Q: The target is a PSD13 N-terminal domain-containing protein from Hypocreales.

Target sequence: MNVDSIPDFLAEQRNQAPEELQPLFLDFENFWERKLWHQLTDALVQFFNHADSARQRLCFYKVFILKFADKINQLKLVDLALKAATQCKDDQERLAFLQSVVKKVDKENSQDALVFVSVAVARVKLNLNELEDARKDLDAAERILDSFDSVETIVHAAFYDANASYYQAWPDPTPPPFPSFRVPV

Starting binder: LKKELYKKFNEIKRDFEEKAFKVGGDKDLKREVIKEYRKDMRKLFSDFPEKWYKKYKEKKDDDD

Here is the predicted structure of the unmutated complex.
Amino acid sequence: MNVDSIPDFLAEQRNQAPEELQPLFLDFENFWERKLWHQLTDALVQFFNHADSARQRLCFYKVFILKFADKINQLKLVDLALKAATQCKDDQERLAFLQSVVKKVDKENSQDALVFVSVAVARVKLNLNELEDARKDLDAAERILDSFDSVETIVHAAFYDANASYYQAWPDPTPPPFPSFRVPV
Amino acid sequence: LKKELYKKFNEIKRDFEEKAFKVGGDKDLKREVIKEYRKDMRKLFSDFPEKWYKKYKEKKDDDD
């Protein structure tokens, strides 16, 4: 195990963090050492939700979070990844990053997480004017949502928010294709 | 036409957010709220391309 690199990483990152966030670094070190993945994840969510963490999120994801990504709640993993993705320099980098997150998600244990990240990928494709590919991702996400009984309101909301964005981005006057969830006319 | 879509979209979304907040953590009530939301959104997004196609066809016929 590369334990020496993680404590050194956390020490370096703590030096860059505001005093207000310093208690979280004690939690990161303690929960990591003790393999308390649930508690570690909650501390990370708290850190990523704080505005002053913005410059540290991408490196935290790539260096630290990926070391135990298979041990944590996959919807929370995707939420952390989406917050880290805001540090990508442009939409091309962001697309590549989020596609790597799609590959990382444990698809068998959290179809909600797969939908959530797939919708995010589609939204980046909309920014890149890749409308047909975005539609394909949204149609695939919808098929997954139909395959199980999700109670995650944020996942359903993100899906339909992305559909609205798709039609907003579609160029006038050419009609868009019908969605895969079409109700017969 | 896009303005009409977003107006209806936001109405359905607000209704969903209010109902989802009120039911809290009750999974059965959440499923019912989600089911209604999906029904309304599926109808909205299914109707919109049809309306757009009709408008596009009418404009193309006028240009001929």
């Amino acid at each position: 195990m590369n334990v020496d690199s993680i404590p050194d990483f956390l020490a370096e990152q703590r030096n860059q963090a505001p005093e207000e966030l310093q208690p979280l670094f004690l939690d990161f070190e303690n929960f990591w050492e003790r393999k308390l993945w649930h508690q570690l994840t909650d501390a990370l969510v708290q850190f990523f939700n704080h505005a002053d963490s913005a410059r540290q999120r991408l490196c935290f994801y790539k260096v630290f979070i990926l070391k135990f990504a298979d041990k944590i709640n996959q919807l929370k993993l995707v939420d952390l990844a989406l917050k880290a993705a805001t540090q990508c320099k442009d939409d091309q980098e962001r697309l590549a990053f989020l596609q790597s997150v799609v590959k990382k998600v444990d698809k068998e244990n959290s179809q909600d997480a797969l939908v959530f990240v797939s919708v995010a990928v589609a939204r980046v494709k909309l920014n890149l004017n890749e409308l047909e590919d975005a539609r394909k991702d949204l149609d695939a996400a919808e098929r997954i949502l139909d395959s199980f009984d999700s109670v995650e309101t944020i996942v359903h909301a993100a899906f339909y928010d992305a559909n609205a964005s798709y039609y907003q981005a579609w160029p006038d006057p050419t009609p868009p294709p019908f969605p895969s969830f079409r109700v017969p006319v | 036409l896009k303005k009409e879509l977003y107006k209806k979209f936001n109405e359905i979304k607000r209704d969903f957010e209010e109902k989802a907040f009120k039911v809290g953590g009750d999974k059965d009530l959440k499923r019912e709220v989600i089911k209604e939301y999906r029904k309304d959104m599926r109808k909205l997004f299914s109707d919109f391309p049809e309306k757009w196609y009709k408008k596009y066809k009418e404009k193309k016929d006028d240009d001929d």

A: All structures and binding outcomes here are computational estimates, and none has been measured.

Q: Binder Lys2 bonds to the backbone of target Gln168 and Trp170 and pairs with Asp172. Lys27 grazes target Val151, and Arg42 pairs with Glu142 and Asp146. What happens to affinity with K2E, K27S and R42Q?

A: Predicted affinity falls sharply, and no reliable pose emerges. Removing positive charges near target acids may contribute, especially with Glu2 facing Asp172.

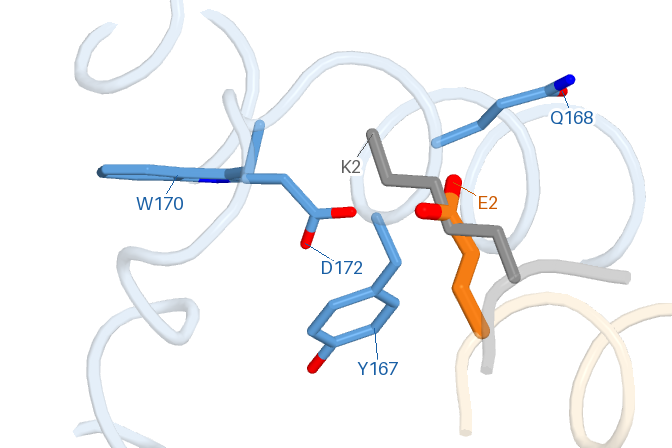
K2E beside target Gln168, Trp170 and Asp172, with the old side chain gray, the new one orange and the target blue. Each close-up shows one of several predicted models, with close polar atoms joined by dashes; only those that persist from model to model count as bonds in the text.

Q: Binder Ile34 rests on target Val151, Thr153 and His156, Phe45 on Tyr160, Asn163, Ala164, Tyr167 and Phe181, and Phe48 on Tyr167. Do I34Q, F45Y and F48D reduce affinity?

A: Yes, predicted affinity drops steeply, leaving no trustworthy pose. Each replacement brings a polar group into hydrophobic packing, where shedding water is probably costly.

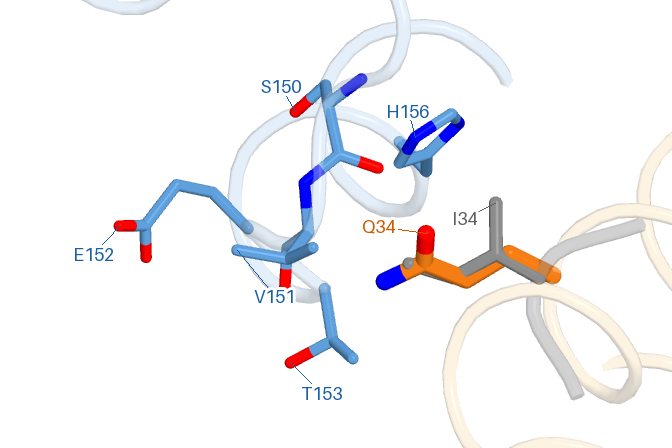
I34Q near target Val151, Thr153 and His156.

Q: Binder Phe9 covers target Tyr160, Asp161 and Ala164, Arg31 pairs with Asp149, and Tyr53 lies against Pro175. Explain what F9M, R31W and Y53W do.

A: They greatly impair predicted binding. Met9 reaches only Ala164, Trp31 meets Asp149 and Ser150 without a salt bridge, and Trp53 keeps Pro175. The lost ring and charge are plausible causes.

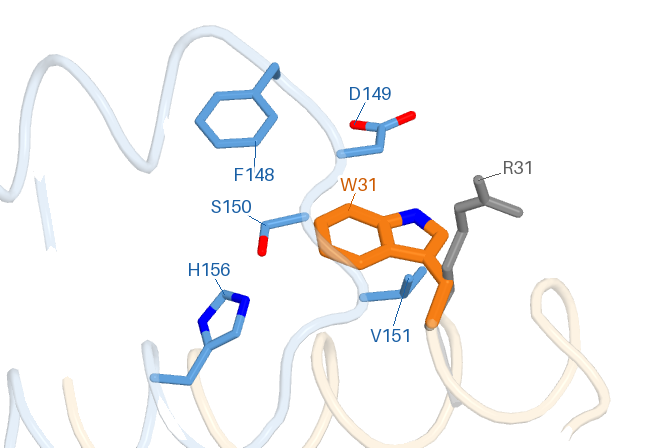
R31W near target Asp149, Ser150 and Val151.

Q: Binder Lys30 skims target Val151, and Tyr56 packs against Pro173 and Pro175. Evaluate K30Y with Y56I.

A: Computed affinity decreases greatly. Tyr30 gains Thr153, but Ile56 keeps only Pro173, and contacts with target Phe181 and Arg182 disappear elsewhere. The fit may shift along the interface.

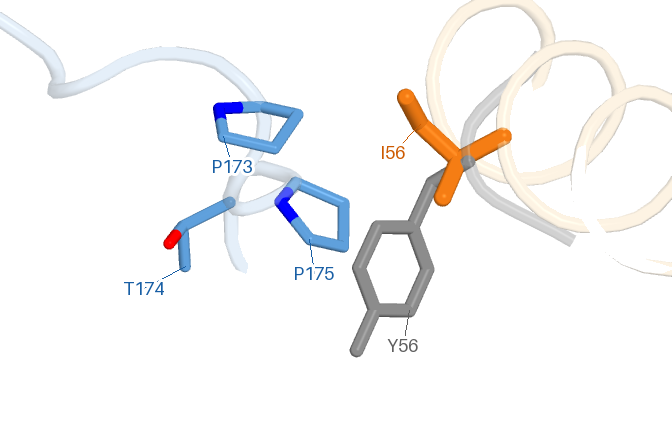
Y56I beside target Pro173, Thr174 and Pro175.

Q: Binder Tyr6 bonds to the backbone of target Ala164 and Ser165 and packs on Ala164 and Gln168. What happens with Y6T and Y53F, the latter beside target Pro175?

A: Predicted affinity falls. Thr6 hydrogen-bonds to Gln168 but loses the ring's packing, and Phe53 leaves Pro175, only brushing Trp170. The new bond apparently cannot make up for the lost surface.

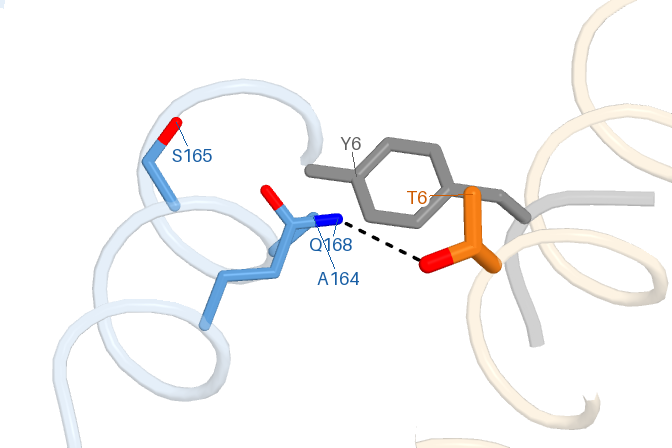
Y6T near target Ala164, Ser165 and Gln168.

Q: Binder Lys43 has no steady partner, Lys30 is at the edge of target Val151, and Tyr56 covers Pro173 and Pro175. Do K30G, K43F and Y56S reduce affinity?

A: Yes, severely in the prediction, and the pose is uncertain. Glycine may loosen the second helix, and serine offers the prolines little surface.

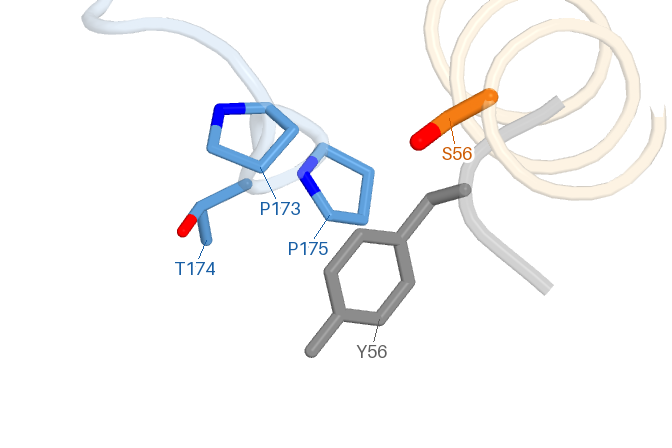
Y56S laid onto the earlier design's pose, beside target Pro173 and Pro175.

Q: Binder Phe9 sits on target Tyr160, Asp161 and Ala164, Ile34 on Val151, Thr153 and His156, and Arg42 by Glu142 and Asp146. Explain what F9L, I34V and R42P do.

A: They badly impair modelled binding, with no dependable pose. Proline likely disrupts the second helix, while the smaller hydrophobic residues may leave gaps.

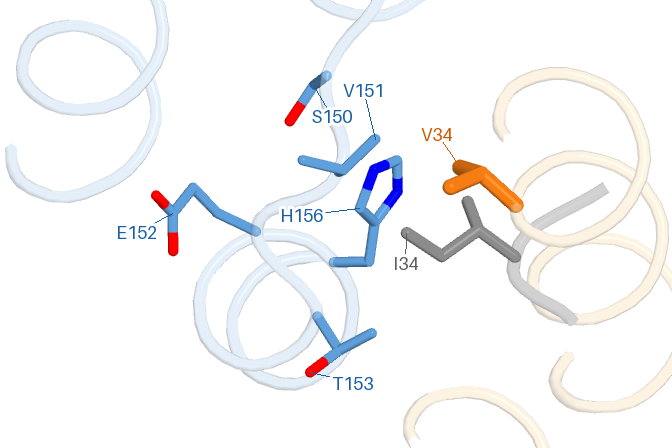
I34V near target Val151, Thr153 and His156.

Q: Binder Arg42 pairs with target Glu142 and Asp146, Phe45 nestles among Tyr160, Tyr167 and Phe181, and Glu50 touches Phe178. Evaluate R42Q, F45Q and E50R.

A: Predicted affinity decreases steeply. Gln42 and Arg50 hardly reach the target. Gln45 hydrogen-bonds to Asn163 but abandons the aromatic rings, probably a poor exchange.

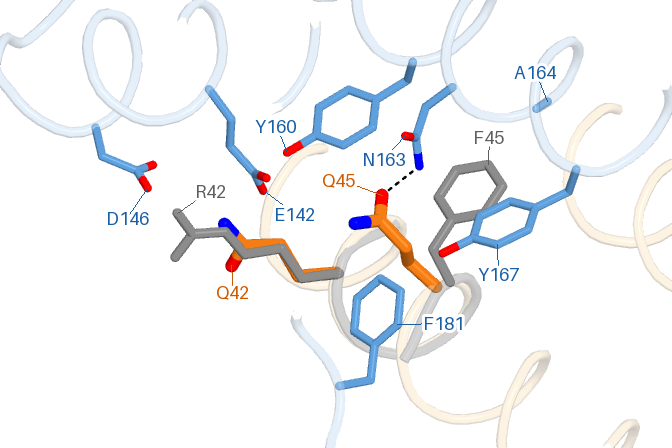
F45Q and R42Q among target Glu142, Asp146, Tyr160, Asn163, Tyr167 and Phe181.

Q: Binder Lys13 forms a salt bridge with target Asp161, while Phe9 and Phe45 share Tyr160 and Ala164. What happens with F9L, K13P and F45Y?

A: Expected affinity plunges, and no convincing pose forms. Pro13 removes a charge and probably distorts the first helix, so tyrosine at 45 cannot be judged separately.

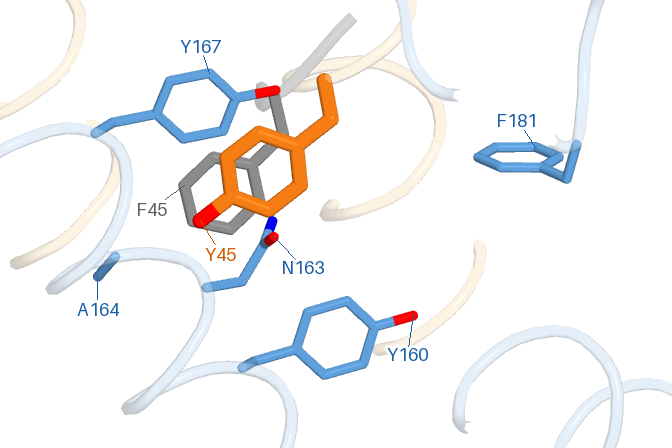
F45Y among target Tyr160, Asn163, Tyr167 and Phe181.

Q: Binder Tyr6 bonds to the backbone of target Ala164 and Ser165, Tyr37 lies across His156, Ala157 and Tyr160, and Tyr56 meets Pro173 and Pro175. Do Y6F, Y37R and Y56N reduce affinity?

A: Yes, predicted affinity is far lower. Phe6 keeps its packing but has no hydroxyl for bonding, and Arg37 and Asn56 make only glancing contact. Losing the rings at 37 and 56 may matter most.

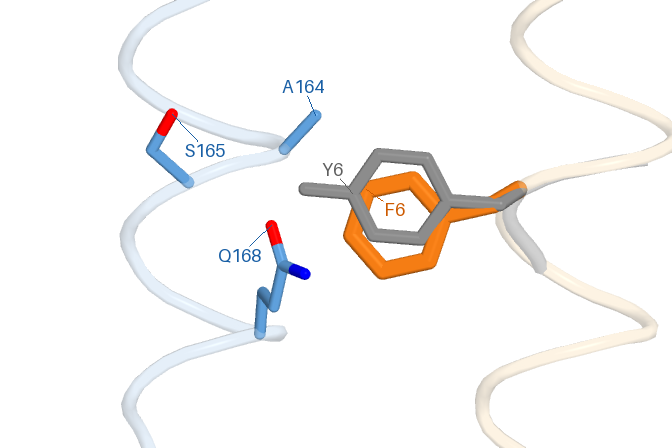
Y6F near target Ala164, Ser165 and Gln168.

Q: Binder Leu5 touches target Tyr167, and Arg42 touches Phe181 besides pairing with Glu142 and Asp146. Explain what L5V and R42Y do.

A: They strongly impair computed binding. Val5 seems too short to hold a contact, and Tyr42 trades the salt bridges and Phe181 for Pro184.

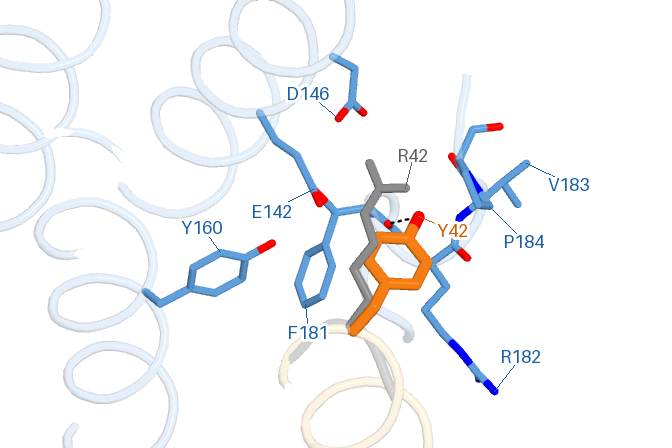
R42Y near target Glu142, Asp146, Phe181 and Pro184.

Q: Binder Arg31 pairs with target Asp149 and touches Val151, and Ser46 meets Arg182. Evaluate R31E and S46E.

A: Predicted affinity decreases. Glu31 keeps only Val151, plausibly repelled by Asp149. Glu46 finds no lasting partner despite the arginine nearby.

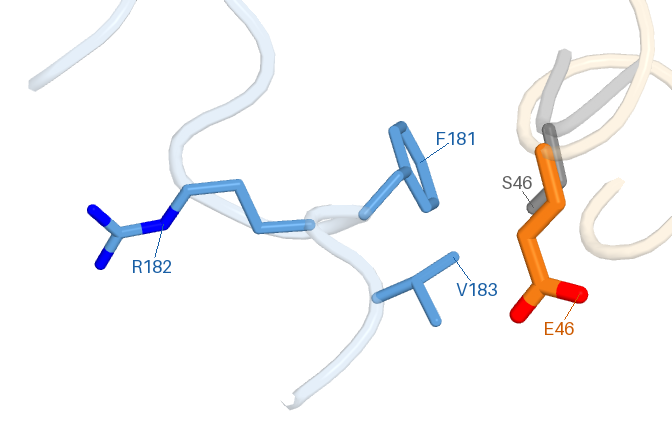
S46E near target Phe181, Arg182 and Val183.

Q: Binder Tyr6 packs on target Ala164 and Gln168, Arg31 pairs with Asp149, and Phe48 leans on Tyr167. What happens with Y6E, R31P and F48Y?

A: Modelled affinity falls. Tyr48 keeps Tyr167, but Glu6 only skims Gln168 and Pro31 has no stable contact, suggesting the cost lies at 6 and 31.

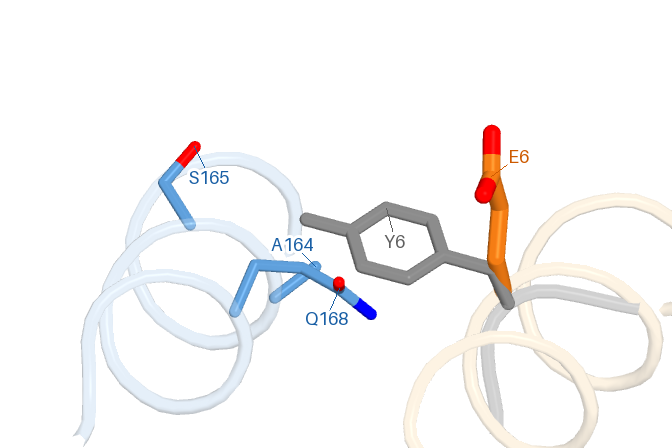
Y6E near target Ala164, Ser165 and Gln168.

Q: Binder Leu5 touches target Tyr167, and Pro49 meets Tyr167, Pro176 and Phe178. Do L5F and P49V reduce affinity?

A: No, predicted affinity increases, and this mutant becomes the working design. Phe5 packs on Ala164 instead, while Val49 keeps proline's partners and adds Pro179. Better hydrophobic coverage or a more regular helix could explain it, though neither replacement is tested alone.

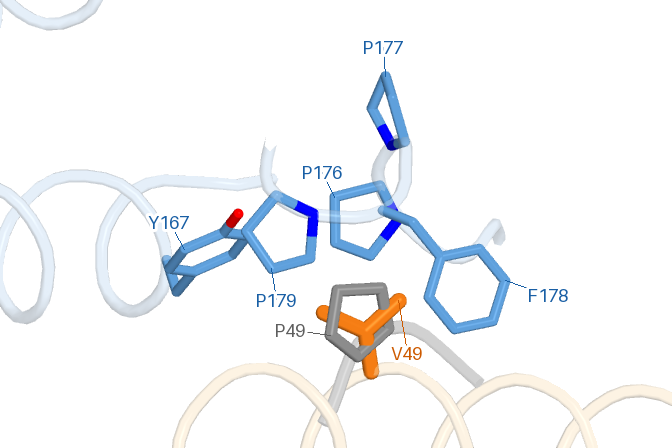
P49V among target Tyr167, Pro176, Phe178 and Pro179.

Q: In that design, binder Lys2 still engages target Gln168, Trp170 and Asp172, and Phe45 sits among Tyr160, Tyr167 and Phe181. Explain what K2I and F45W do.

A: They greatly impair predicted binding. Ile2 loses contact, Trp45 loses Tyr160, and binder Phe5 comes off Ala164. Isoleucine cannot replace lysine's polar bonds, and tryptophan may be too bulky here.

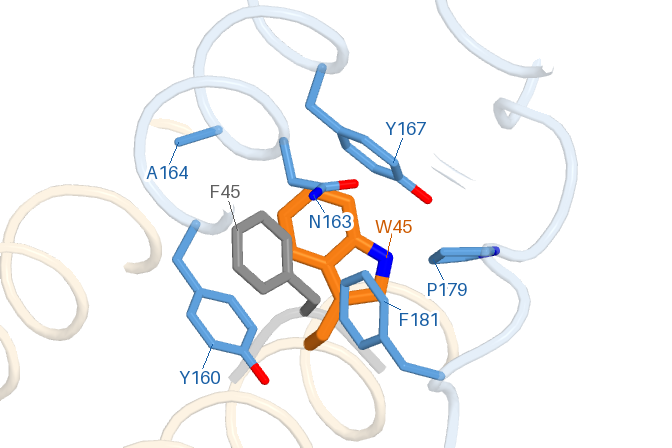
F45W among target Tyr160, Asn163, Tyr167 and Phe181.

Q: Binder Phe16 rests on target Thr153, and Glu50 on Phe178. Evaluate F16Q and E50I.

A: Computed affinity decreases against the working design. Ile50 retains Phe178, but Gln16 scarcely reaches Thr153, which binder Lys30 also leaves. Uncovering that threonine is a likely cost.

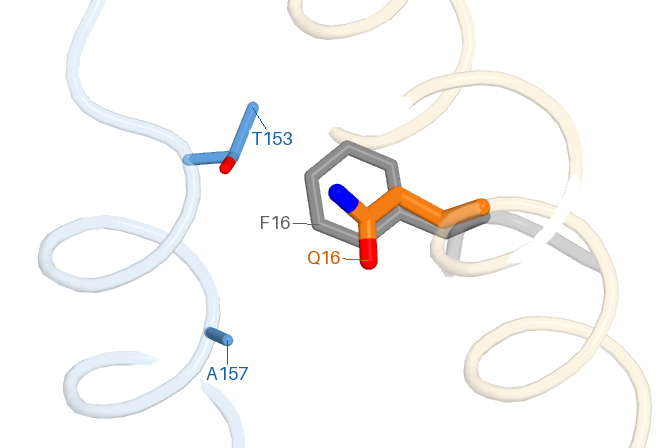
F16Q near target Thr153 and Ala157.

Q: Binder Tyr6 bonds to target Ala164's backbone and packs on Ala164 and Gln168. Lys27 grazes Val151, and Tyr56 spans Pro173 to Pro175. What happens with Y6W, K27R and Y56L?

A: Predicted affinity holds about steady, so the working design stays. Trp6 keeps the packing and bonds to Gln168, Arg27 settles on Val151, and Leu56 keeps only Pro175. Gains and losses may cancel.

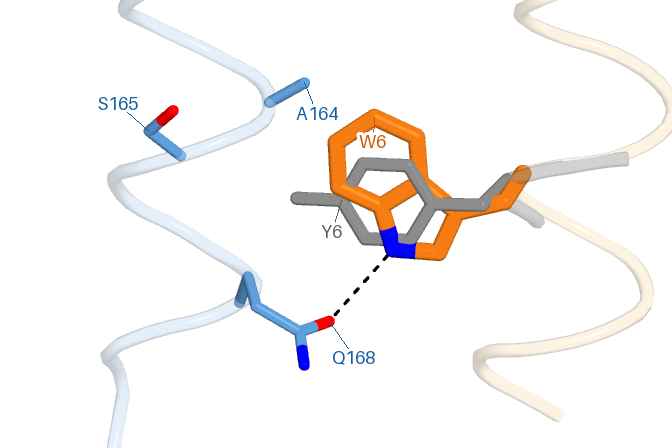
Y6W near target Ala164, Ser165 and Gln168.

Q: Binder Tyr6 contacts target Ala164 and Gln168, Arg42 pairs with Glu142 and Asp146, and Ser46 brushes Phe178, Pro179 and Arg182. Do Y6W, R42H and S46I reduce affinity?

A: No, predicted affinity increases, and all three are kept. Trp6 again bonds to Gln168, and Ile46 packs on Pro179. His42 gives up the salt bridges but packs on Tyr160 and Phe181 and hydrogen-bonds to Tyr160, as binder Arg38 now does too. A snugger fit may outweigh the lost charge, though the credit cannot be divided.

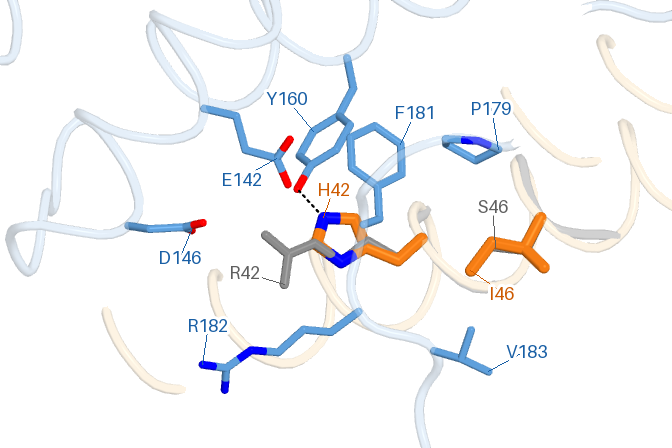
R42H and S46I near target Asp146, Tyr160, Pro179 and Phe181.

Q: Which design is best overall?

A: This last mutant, carrying L5F, Y6W, R42H, S46I and P49V. It is predicted to bind far better than the start, with a confidently modelled interface.

Final binder: LKKEFWKKFNEIKRDFEEKAFKVGGDKDLKREVIKEYRKDMHKLFIDFVEKWYKKYKEKKDDDD

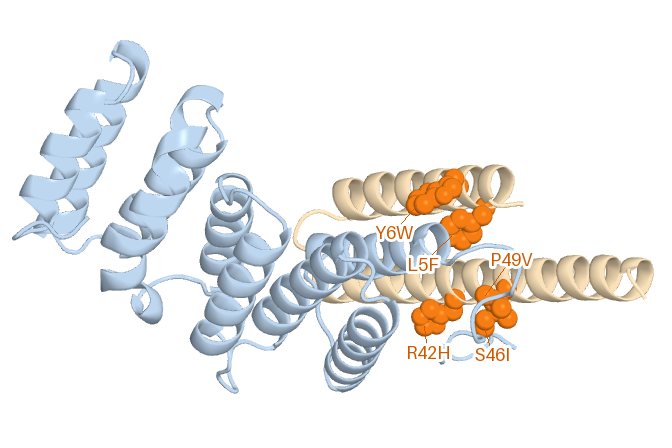
The final complex, with the target pale blue, the binder pale orange and the changed side chains as orange spheres.

Q: What does this target want from a binder?

A: The predictions favor broad hydrophobic coverage of the target helix running from Thr153 to Gln168, using binder Phe5, Phe9, Phe16, Ile34, Tyr37, Met41, Phe45 and Phe48. At 6 they favor a ring that also hydrogen-bonds, and at 42 histidine against target Tyr160 and Phe181. The target's proline-rich loop suits binder Ile46, Val49, Trp52, Tyr53 and Tyr56. Binder Lys13 and Arg38 supply positive charges for target Asp161 and Asp146, and Lys2 and Arg31 also appear worth keeping.

They disfavor new prolines within the helices, acids facing target acids, and smaller or polar residues in place of packed rings. Every mutant altering Phe9, Ile34 or Phe45 fares far worse in prediction, though always with other replacements present, so those warnings remain inferences.